User: The target is UvrABC system protein C from Thermotoga maritima.

Target sequence: MKEKIRKKILLAPEEPGVYIFKNKGVPIYIGKAKRLSNRLRSYLNPQTEKVFRIGEEADELETIVVMNEREAFILEANLIKKYRPKYAVRLKDTDF

Starting nanobody, numbered sequentially along the chain: QVQLVESGGSLVQPGGSLRLSCAASGRTSSTKTMGWFRQAPGKEREFVAAIIWSVGYANYADSAKGRFTLSRDNTKNTVYLQMNSLKPDDTAVYYCAASEKQNLRPGEDRYAYWGQGTQVTVSS

Predicted structure:
């Protein structure tokens, strides 16, 4: 994982939101969180192959704070539809 | 520093439509969120809508949902608030605001830059 991404994860707020991992300007994974800080810290100690690969492939992380979990769900759905990220398939088609 | 200039405020009839514009200039690359607030006489300034610049996603106050649409134009560093089905209660000074953070929460304290405002009057 690139150092600038690690630093951004450590500074992530304890607020609901959406996060976007990118590689070369292209979103590769879009997720939501009840608390951005808690969800993103899991990428520092990956428990699955998918989480590890996202963290290793990404060269940029964006975060968007929203009002609550419902708004995070709506925003995530909209961004997945818009960008069709590489890892966006709802865990049905895991990479092996 | 970012400068914000609103335009498009006017007198309109109830049920009418109006489009507000907010042009950003200066260090626009640091502007991540742009929003609209409004203040009617004798009332507190209230959130109307905000858009995340990078992804073009907008969030709306309940009073604006279904009637107002916020959009952006990357080539002009400008956001537009399309207001339809206007009501006398929409009468206010409308302020454009900008933040250096990607944050859709409605609190005005999250916005560092403010325009001078444009008057919208919906006559009954």
């Amino acid at each position: 994982m690139k150092e600038k991404i690690r630093k951004k994860i450590l500074l992530a707020p304890e607020e609901p939101g959406v996060y976007i991992f990118k590689n070369k300007g292209v979103p590769i994974y879009i997720g939501k969180a009840k608390r951005l800080s808690n969800r993103l810290r899991s990428y520092l100690n990956p428990q699955t192959e998918k989480v590890f690969r996202i963290g290793e492939e990404a060269d940029e992380l964006e975060t968007i704070v929203v009002m609550n979990e419902r708004e995070a769900f709506i925003l995530e759905a909209n961004l997945i539809k818009k960008y069709r990220p590489k890892y966006a398939v709802r865990l049905k088609d895991t990479d092996f | 520093q970012v400068q914000l200039v609103e335009s498009g405020g006017s007198l309109v009839q109830p049920g009418g439509s109006l489009r507000l514009s907010c042009a950003a200039s200066g260090r626009t690359s640091s502007t991540k969120t742009m929003g609209w607030f409004r203040q009617a006489p004798g009332k507190e300034r209230e959130f109307v809508a905000a858009i995340i610049w990078s992804v073009g996603y907008a969030n709306y106050a309940d009073s604006a949902k279904g009637r107002f649409t916020l959009s952006r134009d990357n080539t002009k560093n400008t956001v537009y608030l399309q207001m339809n089905s206007l009501k006398p209660d929409d009468t206010a000074v409308y302020y454009c605001a900008a933040s250096e953070k990607q944050n859709l929460r409605p609190g005005e304290d999250r916005y560092a830059y403010w325009g001078q405002g444009t008057q919208v009057t919906v006559s009954s």

Every structure and every effect on binding discussed here comes from computational prediction, not from measurement.

What happens if the nanobody gets Y57R and L104F together?

Model: The pair is predicted to be very harmful. In the starting design, Tyr57 in CDR2 rests against Leu75 and Asn78 on a target helix, while Leu104 in CDR3 touches the target's Ile64 and forms a backbone hydrogen bond with its Val65. The candidate has no reliable bound structure, so its new contacts are unknown. A charge beside Leu75 or a bulky ring beside the strand could be responsible. The starting design stays as the current lead.

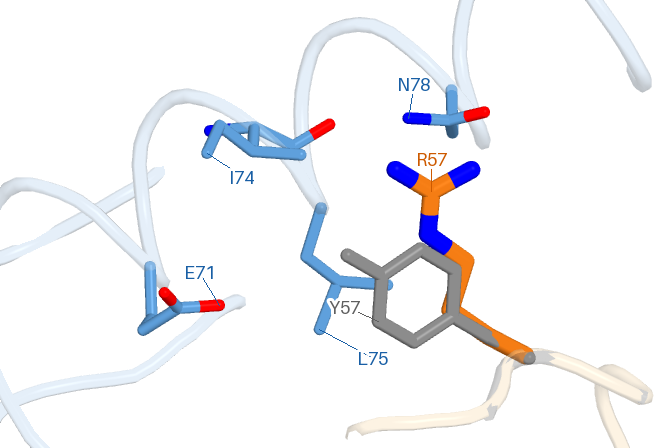
Y57R, with the candidate overlaid on the earlier pose, near target Glu71, Ile74, Leu75 and Asn78; in close-ups the old side chain is gray, the new one orange and the target's residues blue. Here and below, any dashes link polar atoms that lie close in one sampled model; the description keeps to bonds found in a majority of the models.

User: What about S54R with N103F?

Model: This candidate underperforms badly in silico. The binder's Ser54, in CDR2, hydrogen-bonds to the target's Glu62, and Asn103, in CDR3, only grazes the target's Val65. Arginine might seem a natural partner for glutamate, but the prediction cannot place this candidate with confidence. Both replacements are much larger, so crowding is plausible at either site.

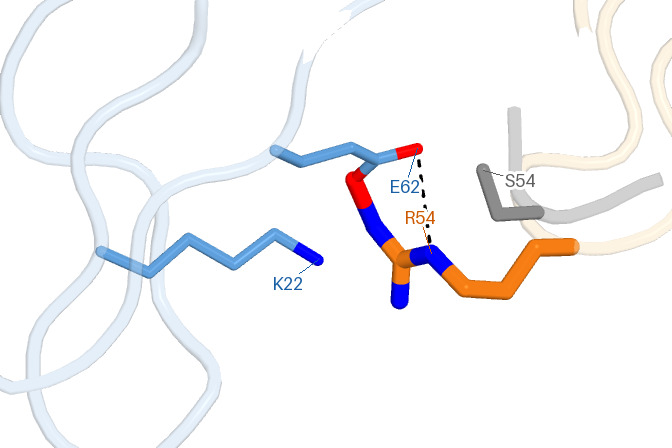
S54R beside target Lys22 and Glu62.

User: How do Y57F and Q102Y fare together?

Model: They are predicted to be strongly harmful, with no dependable binding pose. Y57F only removes a hydroxyl from the ring facing the target helix. Q102Y replaces a CDR3 glutamine that hydrogen-bonds to the backbone of the target's Thr63, lies against Ile64 and pairs backbones with Val65. That is the more drastic change, though this candidate cannot separate the two.

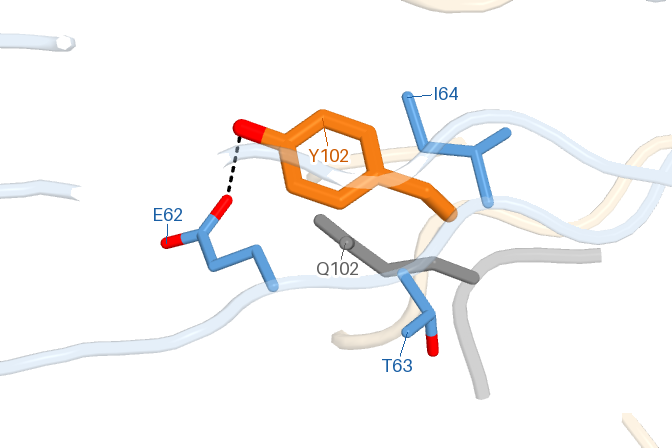
Q102Y next to target Glu62, Thr63 and Ile64.

User: And N103S plus R105K, both in CDR3?

Model: This combination outperforms the starting design in silico. Ser103 settles against the target's Val65, which asparagine hardly reached. Lys105 keeps arginine's salt bridge to the target's Glu15 and still lies against Val65. It now packs against Met67, where arginine made a hydrogen bond to the backbone, and the Val66 contact drops out in this model. The binder's Gln102 also gains packing against target Glu62.

Smaller side chains may let the loop sit more snugly while preserving the charge pair, but neither mutation can take the credit alone. Both carry forward in what is now the current lead.

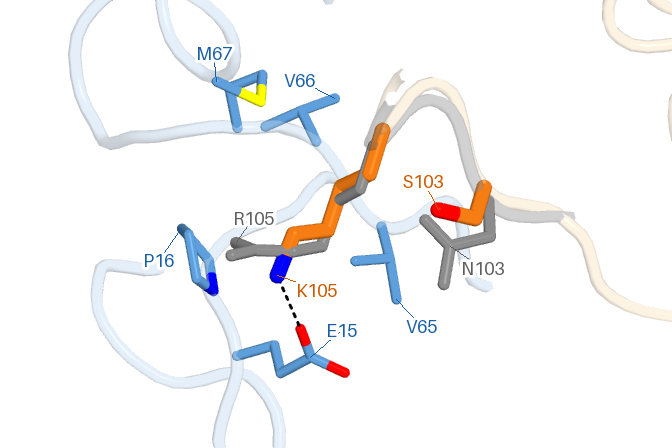
R105K and N103S with target Glu15, Pro16, Val65, Val66 and Met67.

User: What does S54G do to that design?

Model: It is predicted to be harmful. Glycine has no hydroxyl, so the serine's hydrogen bond to the target's Glu62 disappears, leaving just a faint touch on Tyr83. The binder's Gln102 also stops packing against Glu62. The small polar side chain seems to help anchor CDR2, and the current lead keeps it.

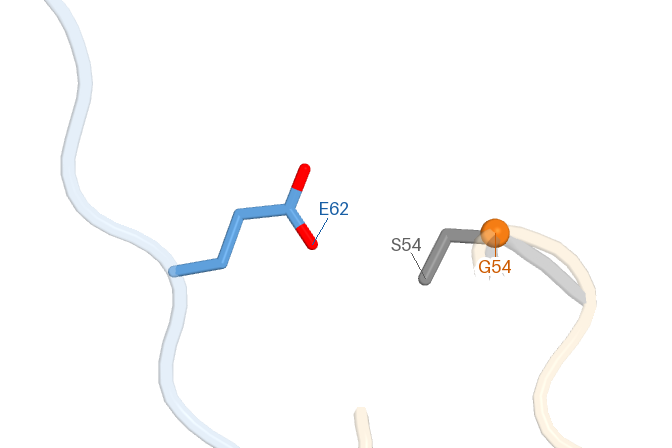
S54G near target Glu62.

User: What is the effect of I52T, also in CDR2?

Model: The candidate underperforms the current lead in silico. Ile52 packs against the target's Ile64, which the shorter, more polar threonine scarcely reaches. The binder's Val55 and Leu104 pick up contact with Ile64, but Val55 leaves target Tyr83, and Gln102 loses both its packing on Glu62 and its hydrogen bond to Thr63. Losing hydrophobic bulk here apparently unsettles both loops.

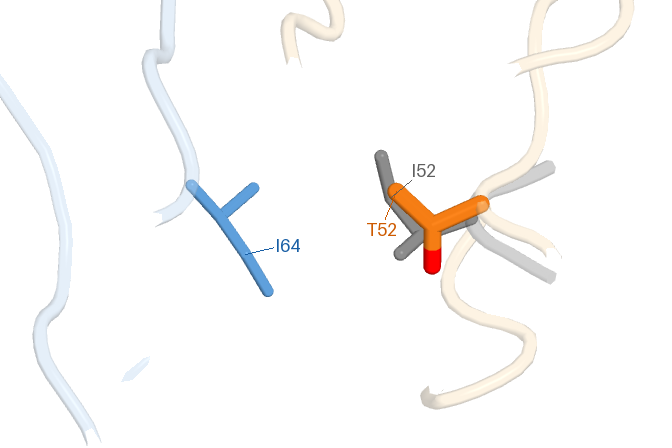
I52T facing target Ile64.

User: How about Q102N?

Model: That mutation is predicted to be helpful. In the current lead, Gln102 hydrogen-bonds to the target's Glu62 and to the Thr63 backbone, and pairs its own backbone with Val65. Asparagine, one carbon shorter, keeps all three bonds while giving up the packing against Glu62 and Ile64. No new contact explains the gain, but a shorter amide may hold the same bonds with less strain or less lost flexibility. Asn102 joins Ser103 and Lys105 in the current lead.

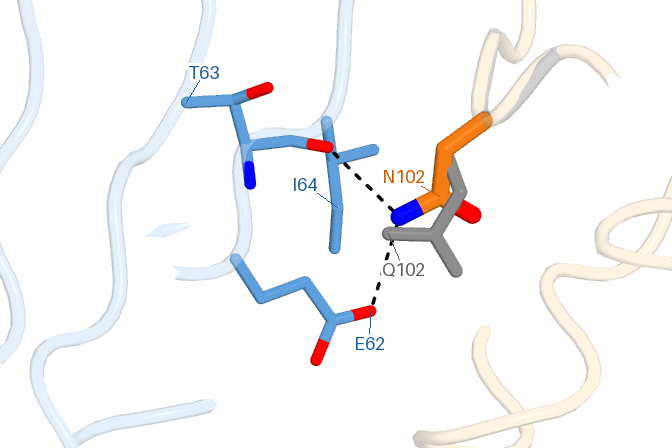
Q102N alongside target Glu62, Thr63 and Ile64.

User: What comes of D109E?

Model: It is predicted to be harmless, with no gain either. Neither aspartate nor glutamate at this CDR3 position makes a lasting contact with the target, and the negative charge is preserved. The current lead keeps Asp109.

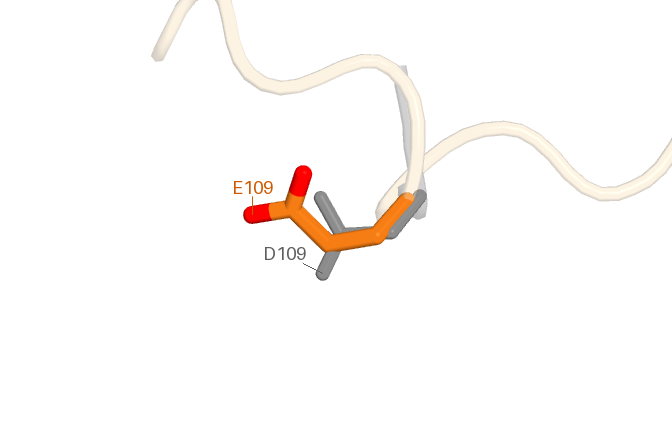
D109E, with no target residue close enough to draw.

User: And S99Q?

Model: The candidate performs about level with the current lead in silico. Position 99, at the start of CDR3, does not steadily engage the target as serine or as glutamine. The binder's Asn102 gains packing against target Ile64, to no evident benefit, and the mutation is not kept.

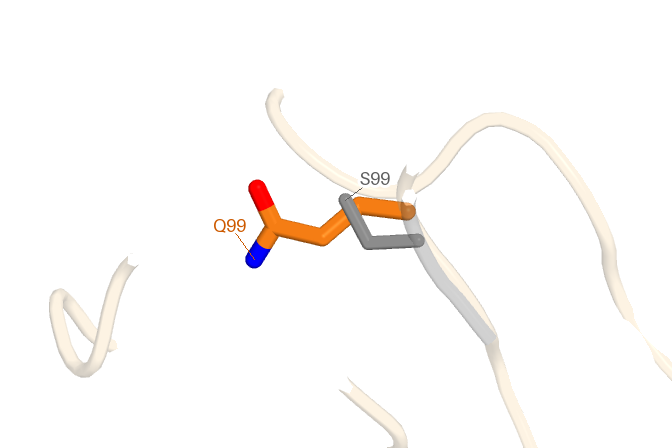
S99Q, with no target residue within drawing range.

User: What if W53L is combined with R110Y?

Model: Together they are predicted to be harmless, though no improvement. Position 53 in CDR2 has no stable target contact with either side chain. Arg110 in CDR3 forms a salt bridge with the target's Glu15, whereas tyrosine makes no lasting contact. That bridge therefore looks dispensable, perhaps because the binder's Lys105 already pairs with the same glutamate. The current lead is unchanged.

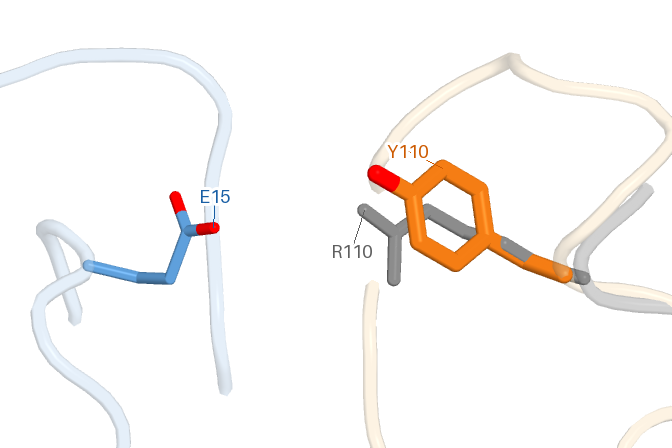
R110Y near target Glu15.

User: How does I52E turn out?

Model: It underperforms by a wide margin in silico. Glutamate still lies against the target's Ile64, as isoleucine does, but brings a negative charge close to the target's Glu62. CDR2 also loosens its hold on the target helix: Val55 loses its backbone hydrogen bond to Lys82 and its contact with Tyr83, and Tyr57 loses Asn78. The binder's Asn102 gains contact with Ile64, but charge repulsion likely dominates. Together with the threonine result, this argues for a hydrophobic residue at 52.

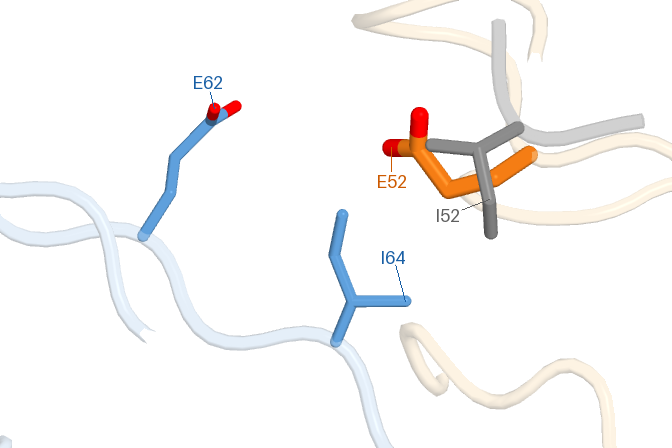
I52E with target Glu62 and Ile64.

User: What about S103N with K105L?

Model: A very harmful effect is predicted. Returning to asparagine at 103 reduces the contact with the target's Val65 to a graze. Leu105 covers the target's Val65, Val66 and Met67, as lysine does in the current lead, but cannot form the salt bridge to Glu15. The binder's Asn102 adds packing on Ile64. The missing charge is a reasonable suspect, although the change at 103 may share the blame.

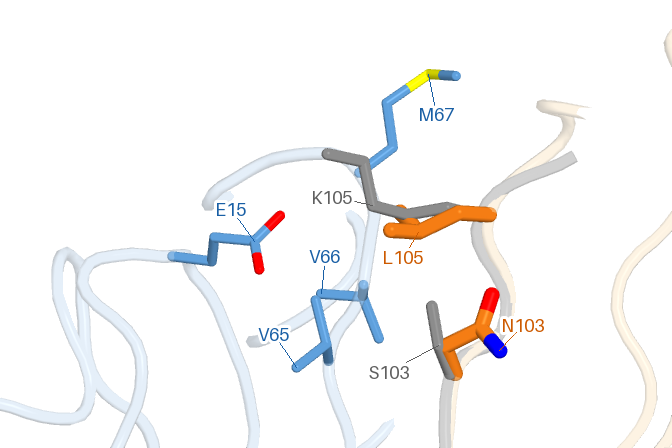
K105L and S103N with target Glu15, Val65, Val66 and Met67.

User: And W53L paired with E100G?

Model: This pair underperforms in silico. Neither binder position holds a steady contact with the target before or after, so the contacts offer no explanation. W53L was tolerated alongside R110Y, which casts some suspicion on E100G. Glycine could make CDR3 too flexible, but that is untested on its own.

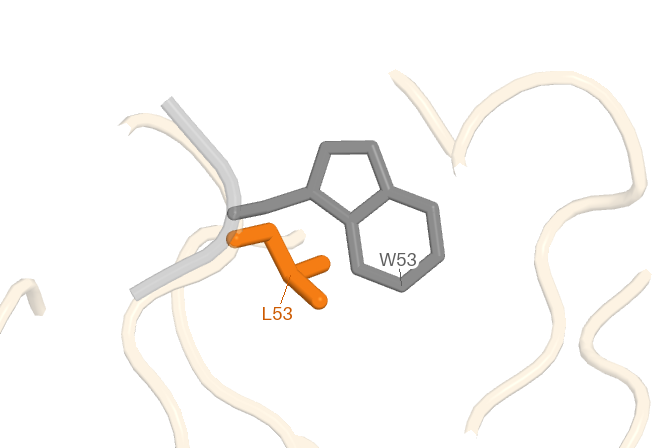
W53L, with no target residue near enough to appear.

User: What do Y57H and P106N do?

Model: They are predicted to be harmful. The smaller histidine ring keeps tyrosine's contact with the target's Leu75 but loses Asn78. In CDR3, Asn106 lies against the target's Met67 as proline does, while the binder's Arg110 loses its bridge to Glu15. Reduced coverage of the helix or a less rigid loop could each contribute.

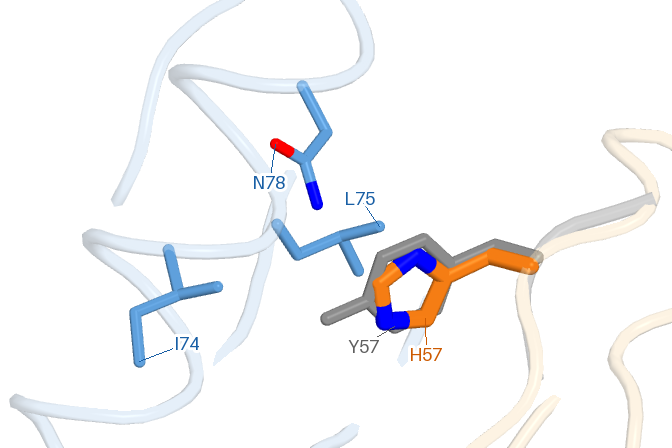
Y57H against target Ile74, Leu75 and Asn78.

User: What about P106V alone?

Model: It falls short of the current lead, underperforming in silico. Valine preserves the contact with the target's Met67, and the binder's Arg110 again parts from Glu15. Since that bridge seemed dispensable earlier, its loss may just signal a shifted loop. Proline's ring restricts the backbone, and that probably matters beyond simply offering Met67 a hydrophobic surface.

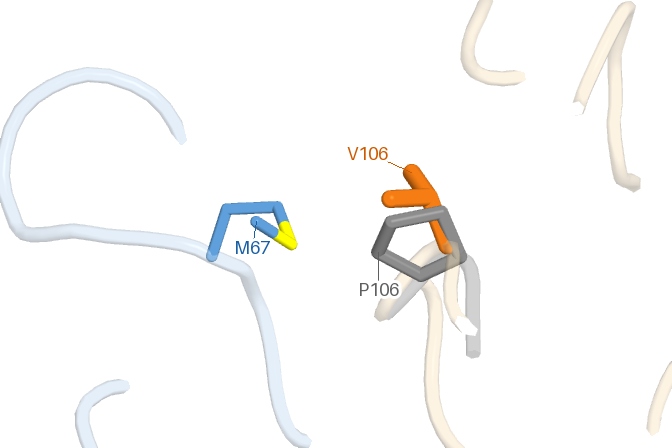
P106V beside target Met67.

User: How does S54I with P106D fare?

Model: The combination is predicted to be severely harmful. Ile54 presses a nonpolar side chain against the target's Glu62, where serine offers a hydrogen bond. Asp106 puts a charge in place of proline and hardly touches the target's hydrophobic Met67. The binder's Asn102 gains packing on Ile64, but both substitutions look chemically mismatched, and their shares of the loss cannot be separated.

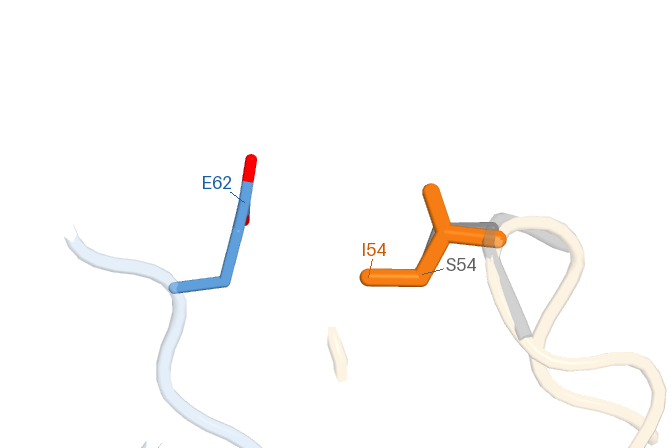
S54I next to target Glu62.

User: What happens with S103R?

Model: In silico, it underperforms the current lead. Arg103 keeps serine's contact with the target's Val65 and adds a salt bridge to Glu15, while the binder's Asn102 picks up Ile64. However, the binder's Arg110 loses its own bridge to Glu15, so one charge pair merely replaces another. The cost may come from fitting a long, charged side chain into a spot that suits a small one.

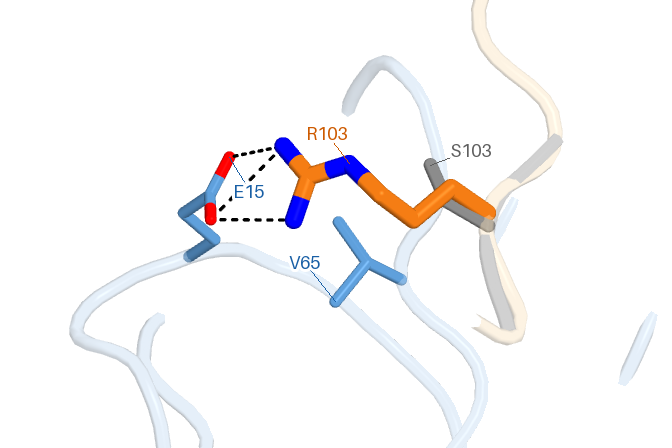
S103R with target Glu15 and Val65.

User: And N102Y?

Model: It is predicted to be very harmful. Asn102 makes hydrogen bonds to the target's Glu62, Thr63 and Val65, and with tyrosine there no trustworthy bound structure emerges. This time tyrosine is the only change, which suggests it could also account for the earlier result with Y57F and Q102Y. The ring is probably too large to sit against this strand.

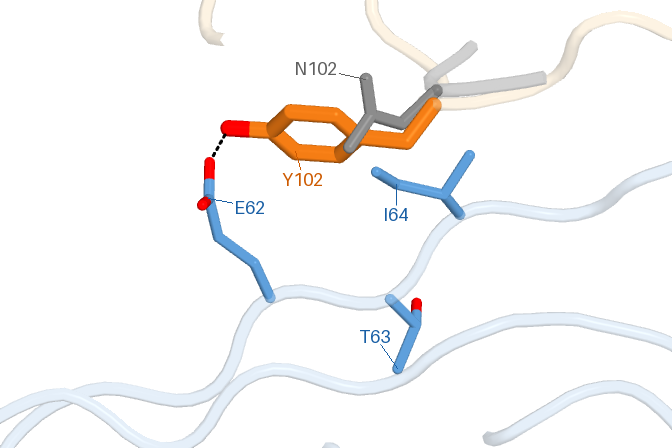
N102Y by target Glu62, Thr63 and Ile64.

User: What about N102H together with K105Y?

Model: This candidate underperforms heavily in silico. His102 keeps the bonds to the target's Glu62 and Val65 and adds packing on Glu62 and Ile64, but loses the hydrogen bond to the Thr63 backbone. Tyr105 retains only the Met67 contact, giving up Val65, Val66 and the Glu15 salt bridge. Either loss could matter, so the current lead stands.

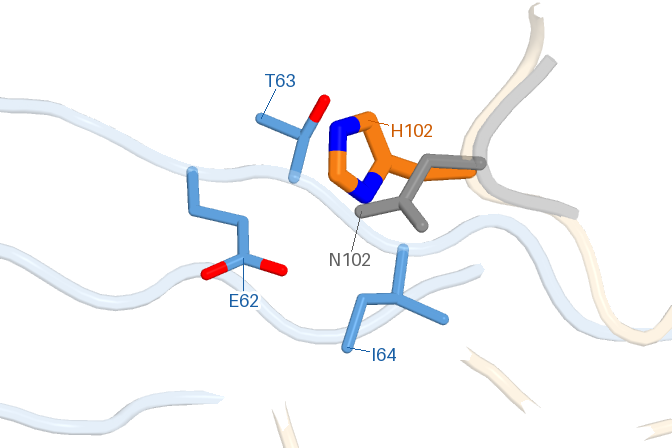
N102H with target Glu62, Thr63 and Ile64.

User: Which design comes out best overall, and what does this target want from a binder?

Model: The best design carries Q102N, N103S and R105K. It greatly outperforms the starting nanobody in silico, and its interface is predicted with confidence.

Its sequence is: QVQLVESGGSLVQPGGSLRLSCAASGRTSSTKTMGWFRQAPGKEREFVAAIIWSVGYANYADSAKGRFTLSRDNTKNTVYLQMNSLKPDDTAVYYCAASEKNSLKPGEDRYAYWGQGTQVTVSS

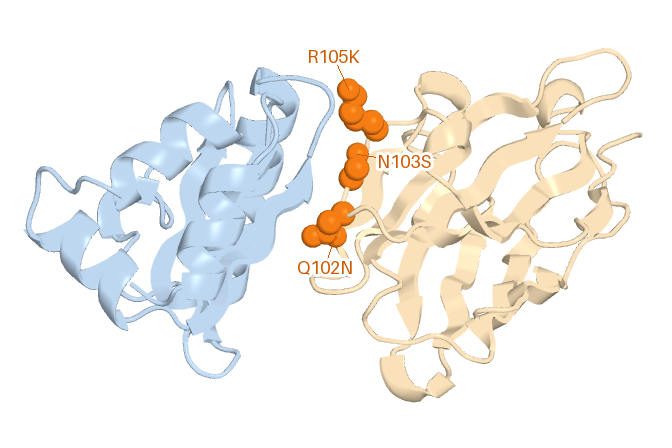
The final complex, with the target pale blue, the binder pale orange and the side chains that differ from the start as orange spheres.

The predictions favor a CDR3 that fits closely along the target's strand from Glu62 to Val65, with the backbones of binder residues 102 and 104 bonding to Val65. Position 102 does best with a short amide that reaches Glu62 and the Thr63 backbone, and position 103 with a small side chain such as serine. At 105 they favor a positive residue, lysine in the best design, that pairs with the target's Glu15 while lying across Val65, Val66 and Met67. That preference rests on paired mutations. Proline is preferred at 106, against Met67.

In CDR2, they favor hydrophobic Ile52 against the target's Ile64 and a small hydrogen-bond donor, Ser54, at Glu62. The binder's Val55 engages target Leu79, Lys82 and Tyr83, and Tyr57 covers Leu75 and Asn78, though Val55 was never varied and Tyr57 never alone. Binder positions 53, 99, 109 and 110 appear tolerant of the substitutions tried.

The predictions disfavor a negative charge near the target's Glu62, bulky side chains at binder positions 102 and 103, and giving up the hydroxyl at 54, the charge at 105 or the proline at 106. Extra contacts alone do not bring better predicted binding here: compact side chains that preserve the key polar bonds fare best.